Student: How does a binder grip a site where greasy leucine and methionine side chains lie among lysines, arginines and polar backbone groups? The target is a bacterial FeS cluster biogenesis domain-containing protein.

Target sequence: MITLTDAAATYIRALLTKKGDHAEFRLSLKKTGCSGYSYAPNVIAQLNDNDICVETDKGLKIYLDSRYTDYLKGLVIDYRDENTMGLKQKRLVFINPNEESRCGCGESFNIEK

Starting minibinder, our first parent sequence: SSKERYRYLEEKIKELLREYEGISPEAARLVEAFLEYFRETMERADEDSADFYLDELEDQFKDLKKELERIVERERLQN

A model of the two together, with the target as the first chain:
Amino acid sequence: MITLTDAAATYIRALLTKKGDHAEFRLSLKKTGCSGYSYAPNVIAQLNDNDICVETDKGLKIYLDSRYTDYLKGLVIDYRDENTMGLKQKRLVFINPNEESRCGCGESFNIEK
Amino acid sequence: SSKERYRYLEEKIKELLREYEGISPEAARLVEAFLEYFRETMERADEDSADFYLDELEDQFKDLKKELERIVERERLQN
């Protein structure tokens, strides 16, 4: 199950509308140079055959890379201010209980065990 | 392309920095910080996520412009 806050749902809906009638939100993980994984969000115009469609509690569909569904269980997606480099910037925030640790750069996480 | 979007947005941020450098040191410092944040975000983004992050950065840039206006107005009211 993936949960969207109202703020995240509002932001993602606006993003999909801007991108067109066939746009869908996709979430995967990407290996990083910091040894680990980071979230790889994307808006796709063409569905991937092996993606898993999850319908959220806000009426939005999210397509997950099937390789990572176990790691993405219980994910909460929010849209809120984050402090970075002395800036307060709104961004999508991925809150994942399966995340073991973040690397020193703060953008990667470990998903072992 | 995402590279064209990157160059365009980067140039807009640089233009905003030049606009504020003679007006407010606080505002200029925020634009400089945003330029660095923009570059680091795009450096870490993979090709598949580039357009997603550019969309996010464009929204953040609009919010930054509003904050700069608030800073300058606050400074004006303090004299």
């Amino acid at each position: 199950m993936i949960t969207l806050t109202d703020a995240a749902a509002t932001y993602i809906r606006a993003l999909l509308t801007k991108k067109g009638d066939h746009a869908e939100f996709r979430l995967s993980l990407k290996k990083t140079g910091c040894s680990g994984y980071s979230y790889a969000p994307n808006v796709i115009a063409q569905l991937n055959d092996n993606d898993i469609c999850v319908e959220t509690d806000k009426g939005l569909k999210i397509y997950l890379d099937s390789r990572y569904t176990d790691y993405l269980k219980g994910l909460v997606i929010d849209y809120r201010d984050e402090n970075t480099m002395g800036l307060k910037q709104k961004r999508l925030v991925f809150i994942n209980p399966n995340e073991e640790s973040r690397c020193g750069c703060g953008e990667s996480f470990n998903i072992e065990k | 392309s995402s590279k064209e979007r990157y160059r365009y947005l980067e140039e807009k941020i640089k233009e905003l920095l030049r606009e504020y450098e003679g007006i407010s040191p606080e505002a200029a410092r925020l634009v400089e910080a945003f330029l660095e944040y923009f570059r680091e975000t795009m450096e870490r983004a993979d090709e598949d996520s580039a357009d997603f992050y550019l969309d996010e950065l464009e929204d953040q840039f609009k919010d930054l412009k509003k904050e700069l206006e608030r800073i300058v107005e606050r400074e004006r009211l303090q004299n």

Tutor: It has to cover nonpolar surface without stranding polar groups. All structures and binding effects here are computed, not measured.

Student: Binder Ala33, in helix 2, rests against target Leu87. How does the A33L variant stack up against the parent sequence?

Tutor: Ahead of it, by prediction, so A33L is kept. Leu33 still meets target Leu87, and binder Leu30 now joins in. The larger side chain probably covers that leucine more fully.

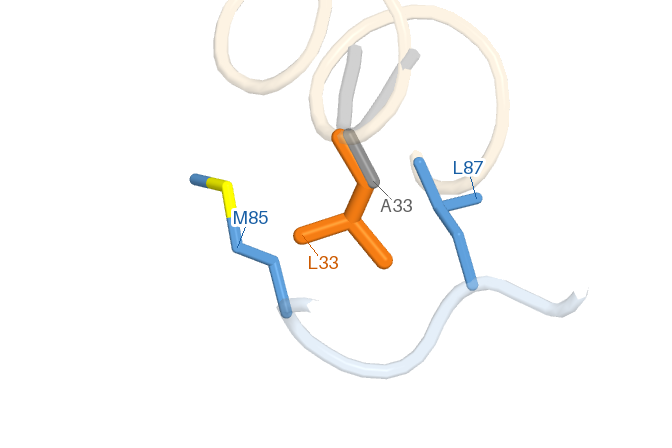
A33L beside target Met85 and Leu87, with the old side chain gray, the new one orange and target residues blue. The close-ups each come from a single predicted structure, whose polar contacts are dashed; a bond that most other predictions lack is treated as absent in the text.

Student: Binder Glu36 grazes target Met85, while Glu56 lies against target Arg91 and hydrogen-bonds to Leu92's backbone. How's binding affected by E36A+E56Y?

Tutor: Very negatively, in the model. Tyr56 touches target Lys90 and Arg91 but bonds to Lys90's backbone instead, and binder Phe52 loses Leu92. The bulky ring may unseat helix 3.

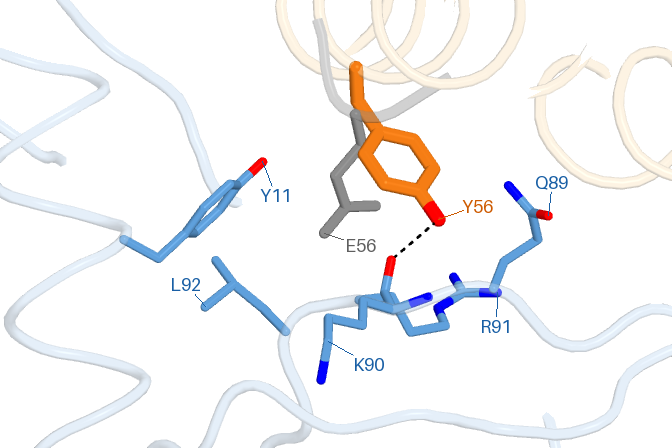
E56Y near target Lys90, Arg91 and Leu92.

Student: Binder Leu30 touches target Leu87, and Tyr37 spans target Thr84, Met85, Leu87 and Gln89. Binder Glu36 and Asp59 brush target Met85 and Tyr11, respectively. Does L30V+E36H+Y37F+D59E reduce affinity?

Tutor: Yes, predicted affinity falls sharply, and no reliable bound arrangement emerges. Trimming Leu30 or removing Tyr37's hydroxyl could matter, but neither is isolated.

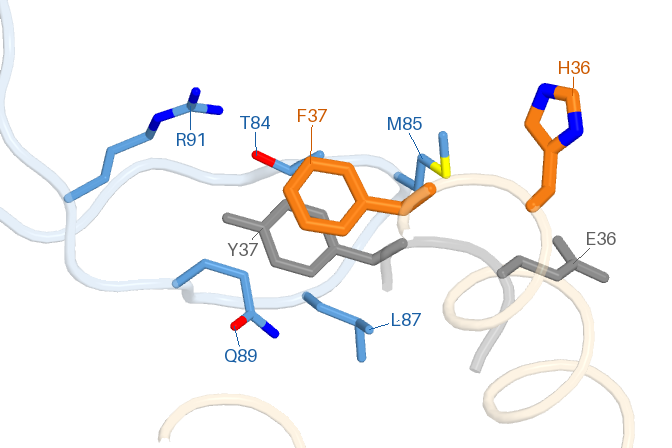
Y37F and E36H near target Thr84, Met85, Leu87 and Gln89.

Student: Binder Gln60 touches target Gln89 and hydrogen-bonds to Lys90's backbone. With Leu30 also changing beside target Leu87, how does L30F+Q60F compare?

Tutor: It is predicted far behind, with its placement uncertain. Phenylalanine's side chain cannot make that hydrogen bond, and either ring might crowd the interface.

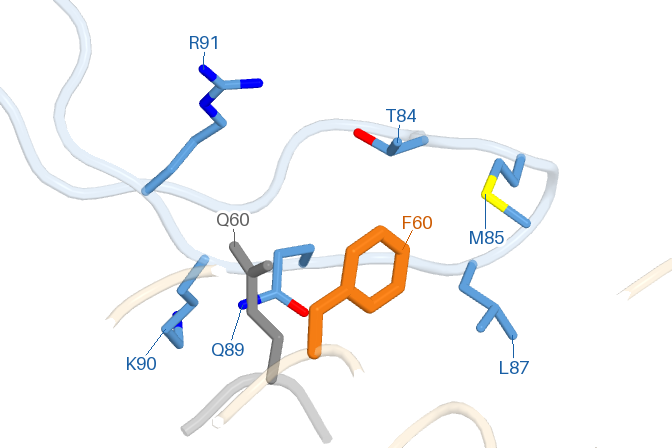
Q60F near target Gln89, Lys90 and Arg91.

Student: Binder Arg5 sits near the like-charged target Lys19, Leu30 and Leu33 meet target Leu87, and Phe52 nestles among target Leu15, Phe25, Pro41 and Leu92. How's binding affected by R5Y+L30F+L33V+F52V?

Tutor: Very negatively, the prediction says, with no dependable docking. Any relief of charge repulsion is perhaps outweighed by poorer nonpolar fit.

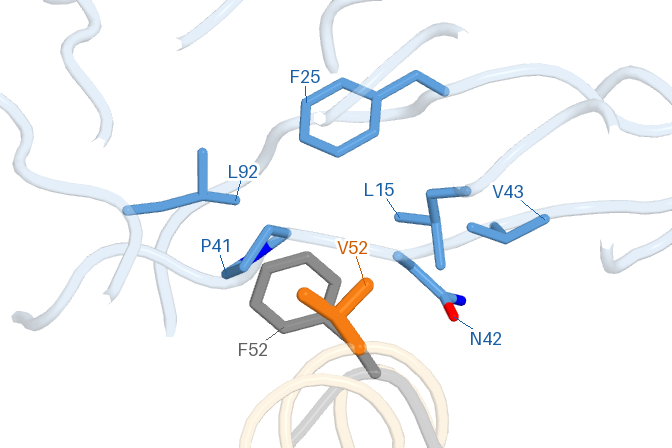
F52V near target Leu15, Phe25, Pro41 and Leu92.

Student: Binder Phe34 covers target Leu87 and Gln89, and Glu40 touches target Met85. Does F34D+E40D reduce affinity?

Tutor: Yes, modelled affinity drops steeply. Asp34 hydrogen-bonds to target Gln89 but abandons Leu87, while Asp40 has no lasting partner. A new hydrogen bond apparently cannot repay the lost packing.

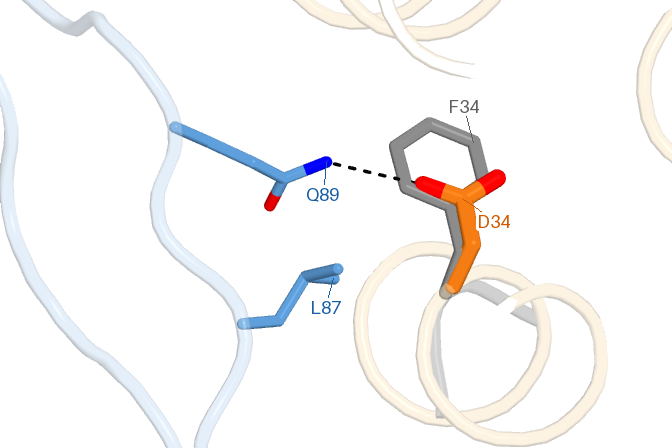
F34D beside target Leu87 and Gln89.

Student: Binder Tyr37 covers the Leu87 region of the target, Asp46 touches its Lys30, Tyr53 its Pro41, and Glu56 its Arg91 and Leu92. Where does Y37K+D46E+Y53F+E56T stand?

Tutor: Far behind in predicted binding, without a trustworthy complex. Lysine lacks tyrosine's broad face, and threonine may not reach the target backbone, though individual blame is uncertain.

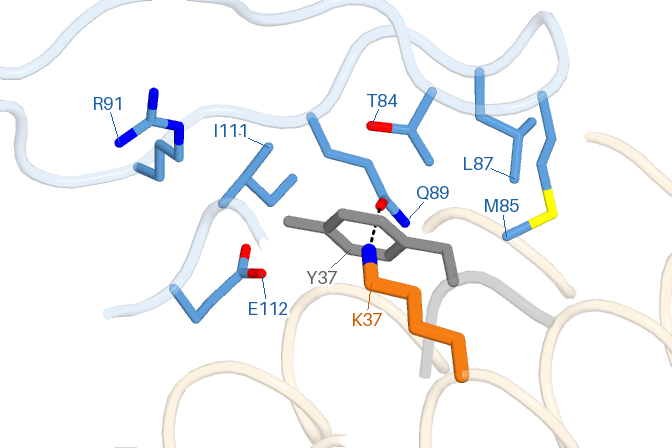
Y37K near target Thr84, Met85, Leu87 and Gln89.

Student: Binder Leu30 leans on target Leu87, and Asp59 skims target Tyr11. What does L30W+D59A do to binding?

Tutor: It is expected to weaken it greatly. Trp30 touches target Gly86 and Leu87, but binder Asp55 loses its salt bridge to target Lys19. The large ring may shift the whole binder.

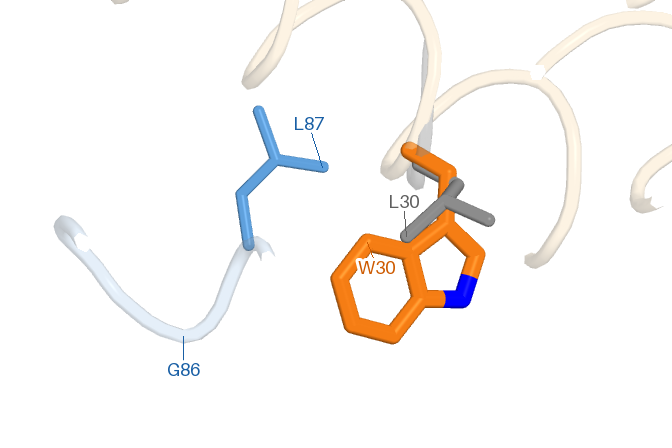
L30W beside target Gly86 and Leu87.

Student: Binder Arg44 lies against target Glu107, and Glu58 just reaches target Lys18. Does R44Y+E58D reduce affinity?

Tutor: Yes, computed affinity decreases. Tyr44 trades Glu107 for a backbone hydrogen bond with target Lys30, and the shorter Asp58 loses touch. These contacts don't settle the cause.

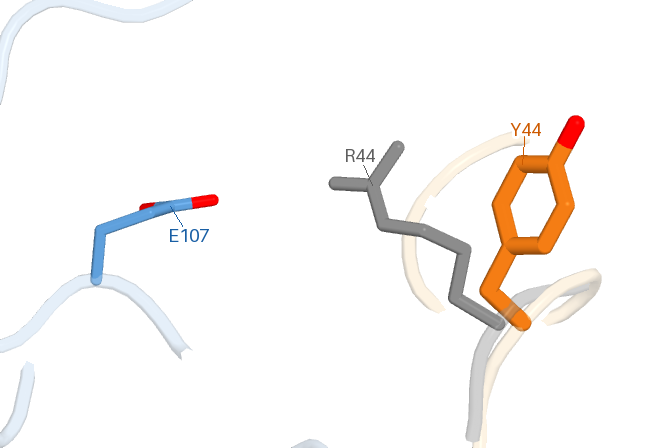
R44Y beside target Glu107.

Student: Binder Leu33 meets target Leu87, Ser49 bonds to target Pro41's backbone, and Phe52 occupies the neighboring nonpolar patch. Binder Asp55 touches target Leu15 and pairs with Lys19. How does L33Y+S49D+F52Q+D55M stack up?

Tutor: Far behind, by prediction, with no settled binding position. Making the Phe52 position polar while removing a hydroxyl and a salt bridge plausibly undermines helix 3.

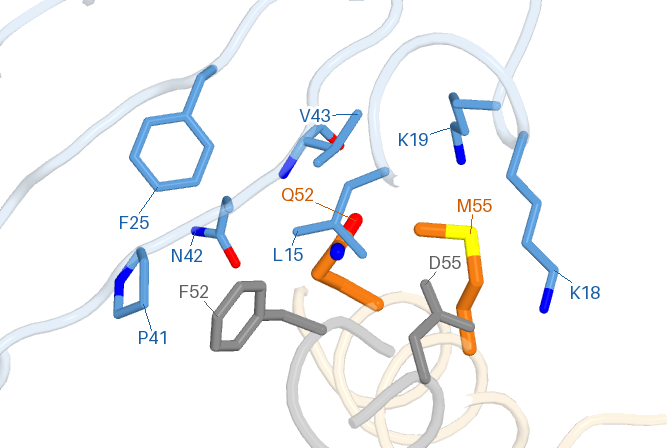
F52Q and D55M near target Leu15, Lys19, Phe25 and Pro41.

Student: Binder Leu30, Tyr53, Glu58 and Gln60 contact target Leu87, Pro41, Lys18 and the Gln89–Lys90 pair, respectively. How's binding affected by L30I+Y53T+E58W+Q60H?

Tutor: Very negatively in the model, which cannot place it reliably. Losing Tyr53's ring or disturbing Gln60's hydrogen bond are possible causes.

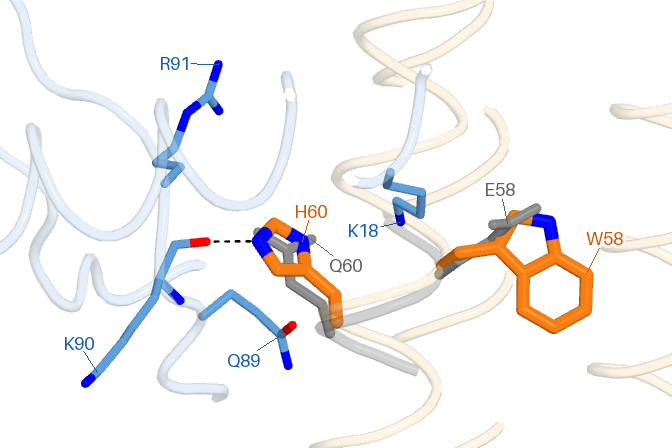
Q60H and E58W near target Lys18, Gln89 and Lys90.

Student: Binder Phe34 and Tyr37 share target Leu87 and Gln89, Arg44 meets target Glu107, and Asp55 pairs with target Lys19. Does F34V+Y37G+R44Y+D55Q reduce affinity?

Tutor: Yes, predicted affinity plunges, leaving the arrangement unresolved. Removing both rings probably strips away packing surface, and glycine may loosen the helix.

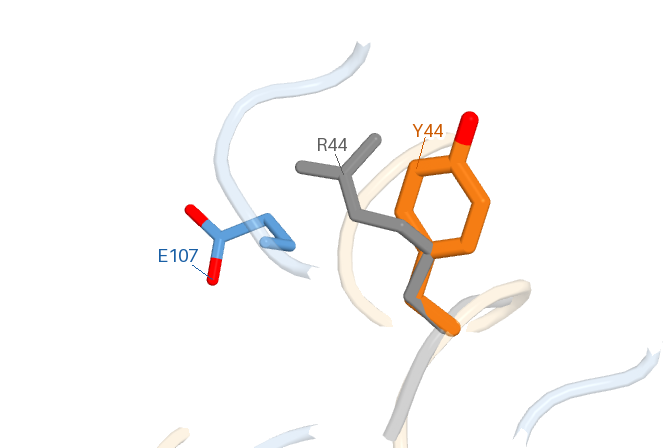
R44Y near target Glu107, with the variant overlaid on the parent's pose.

Student: Binder Asp46, in a loop, touches target Lys30, and Gln60 engages target Gln89 and Lys90's backbone. How does D46A+Q60N compare?

Tutor: It is predicted ahead, and both substitutions join the parent sequence. Ala46 and Asn60 keep those contacts. Binder Leu33 gains target Met85, while binder Leu30, Tyr37 and Glu40 release target Leu87, Thr84 and Met85, respectively. The shorter amide may seat the helix better, but Ala46 could equally contribute.

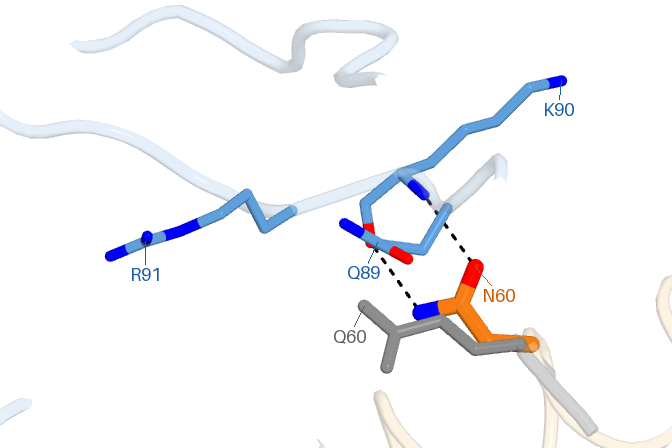
Q60N beside target Gln89, Lys90 and Arg91.

Student: Binder Leu33 now covers target Met85 and Leu87, and Asp48 has a backbone hydrogen bond with target Asn42. Binder Phe52 fills its patch, and Glu56 bonds to target Leu92. How's binding affected by L33N+D48P+F52V+E56Q?

Tutor: Negatively, as modelled. Asn33 adds a bond to target Met85's backbone, Pro48 rests on target Asn42, and Gln56 preserves the Leu92 bond. Val52 reaches only target Pro41 and Asn42, so uncovering Leu15, Phe25 and Leu92 is a likely cost.

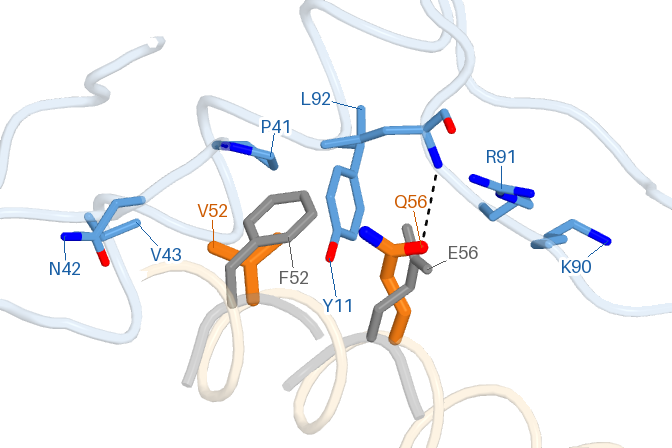
F52V and E56Q near target Pro41, Asn42, Arg91 and Leu92.

Student: Binder Arg44 touches target Glu107, and Leu64 grazes target Leu87. Does R44D+L64F reduce affinity?

Tutor: No, predicted affinity seems steady, and the parent sequence stays. Asp44 only brushes target Lys30, as Phe64 does target Leu87. The Glu107 contact therefore looks dispensable.

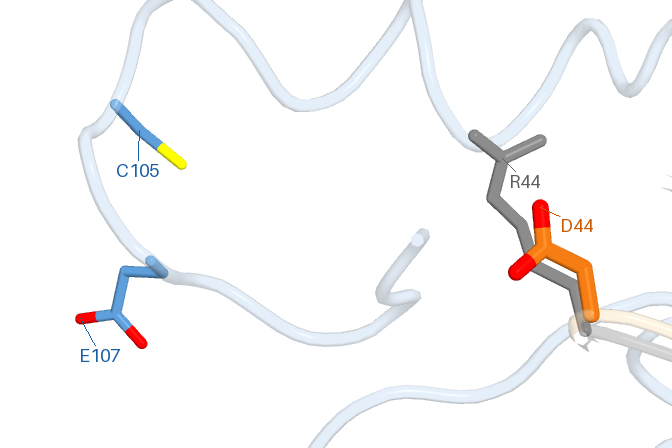
R44D near target Cys105 and Glu107.

Student: Binder Glu4, Glu15 and Glu36 have no persistent target partners, while Asp48 has its backbone bond with target Asn42. How does E4M+E15R+E36L+D48E stack up?

Tutor: Ahead in predicted binding, so all four are kept. Glu48 retains that bond, touches target Ala40 and forms a salt bridge with target Arg26. Its extra methylene probably supplies the reach. The other three still make no lasting contact, though indirect help is possible.

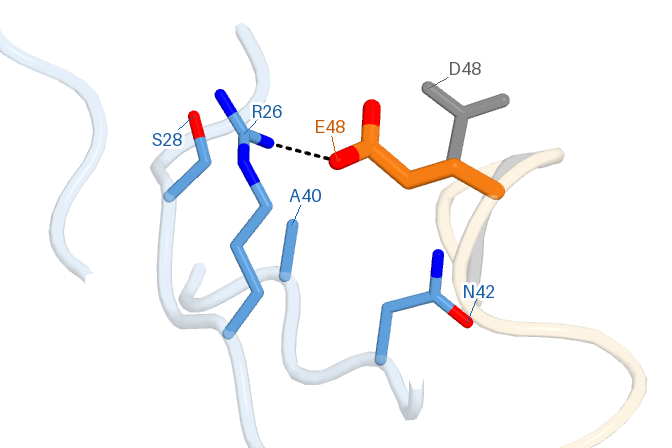
D48E near target Arg26, Ser28, Ala40 and Asn42.

Student: Binder Ser49 and Asn60 hydrogen-bond to the target backbone at Pro41 and Lys90. How's binding affected by S49W+N60S?

Tutor: Very negatively, by prediction, with no credible docked structure. Tryptophan may be too large for the first site and serine too short for the second.

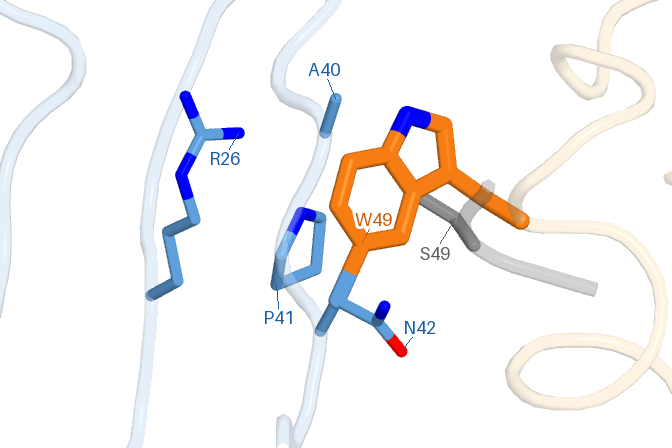
S49W near target Arg26, Ala40, Pro41 and Asn42.

Student: Which design comes out best overall?

Tutor: The one carrying E4M+E15R+A33L+E36L+D46A+D48E+Q60N. It is predicted to bind far better than the starting design, with a confidently modelled interface.

Final sequence: SSKMRYRYLEEKIKRLLREYEGISPEAARLVELFLLYFRETMERAAEESADFYLDELEDNFKDLKKELERIVERERLQN

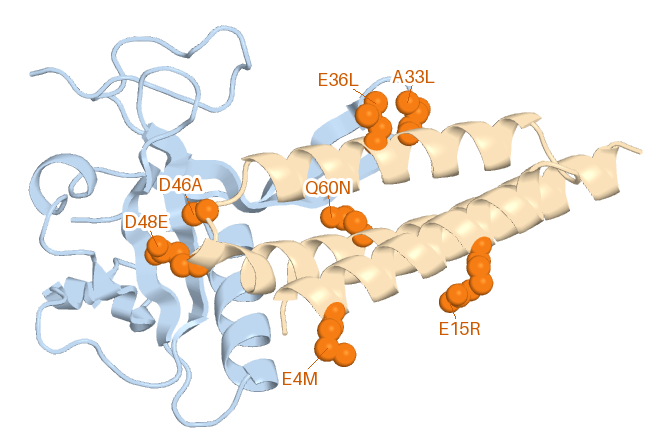
The final complex, with the target pale blue, the binder pale orange and side chains that differ from the start as orange spheres.

Student: So what does this target want from a binder?

Tutor: The predictions favor two nonpolar anchors. On binder helix 2, Leu33 and the rings of Phe34 and Tyr37 cover target Met85, Leu87 and Gln89. On helix 3, Phe52 spans target Leu15, Phe25, Pro41 and Leu92, with binder Tyr53 alongside.

Around these, they favor polar side chains of suitable length. Binder Ser49, Glu56 and Asn60 bond to the target backbone, while the acidic Glu48 and Asp55 pair with target Arg26 and Lys19.

They disfavor shrinking or charging the aromatic anchors, and putting bulky rings at binder positions 30, 49, 56 or 60. Those warnings are inferences from grouped substitutions, since only A33L is evaluated alone.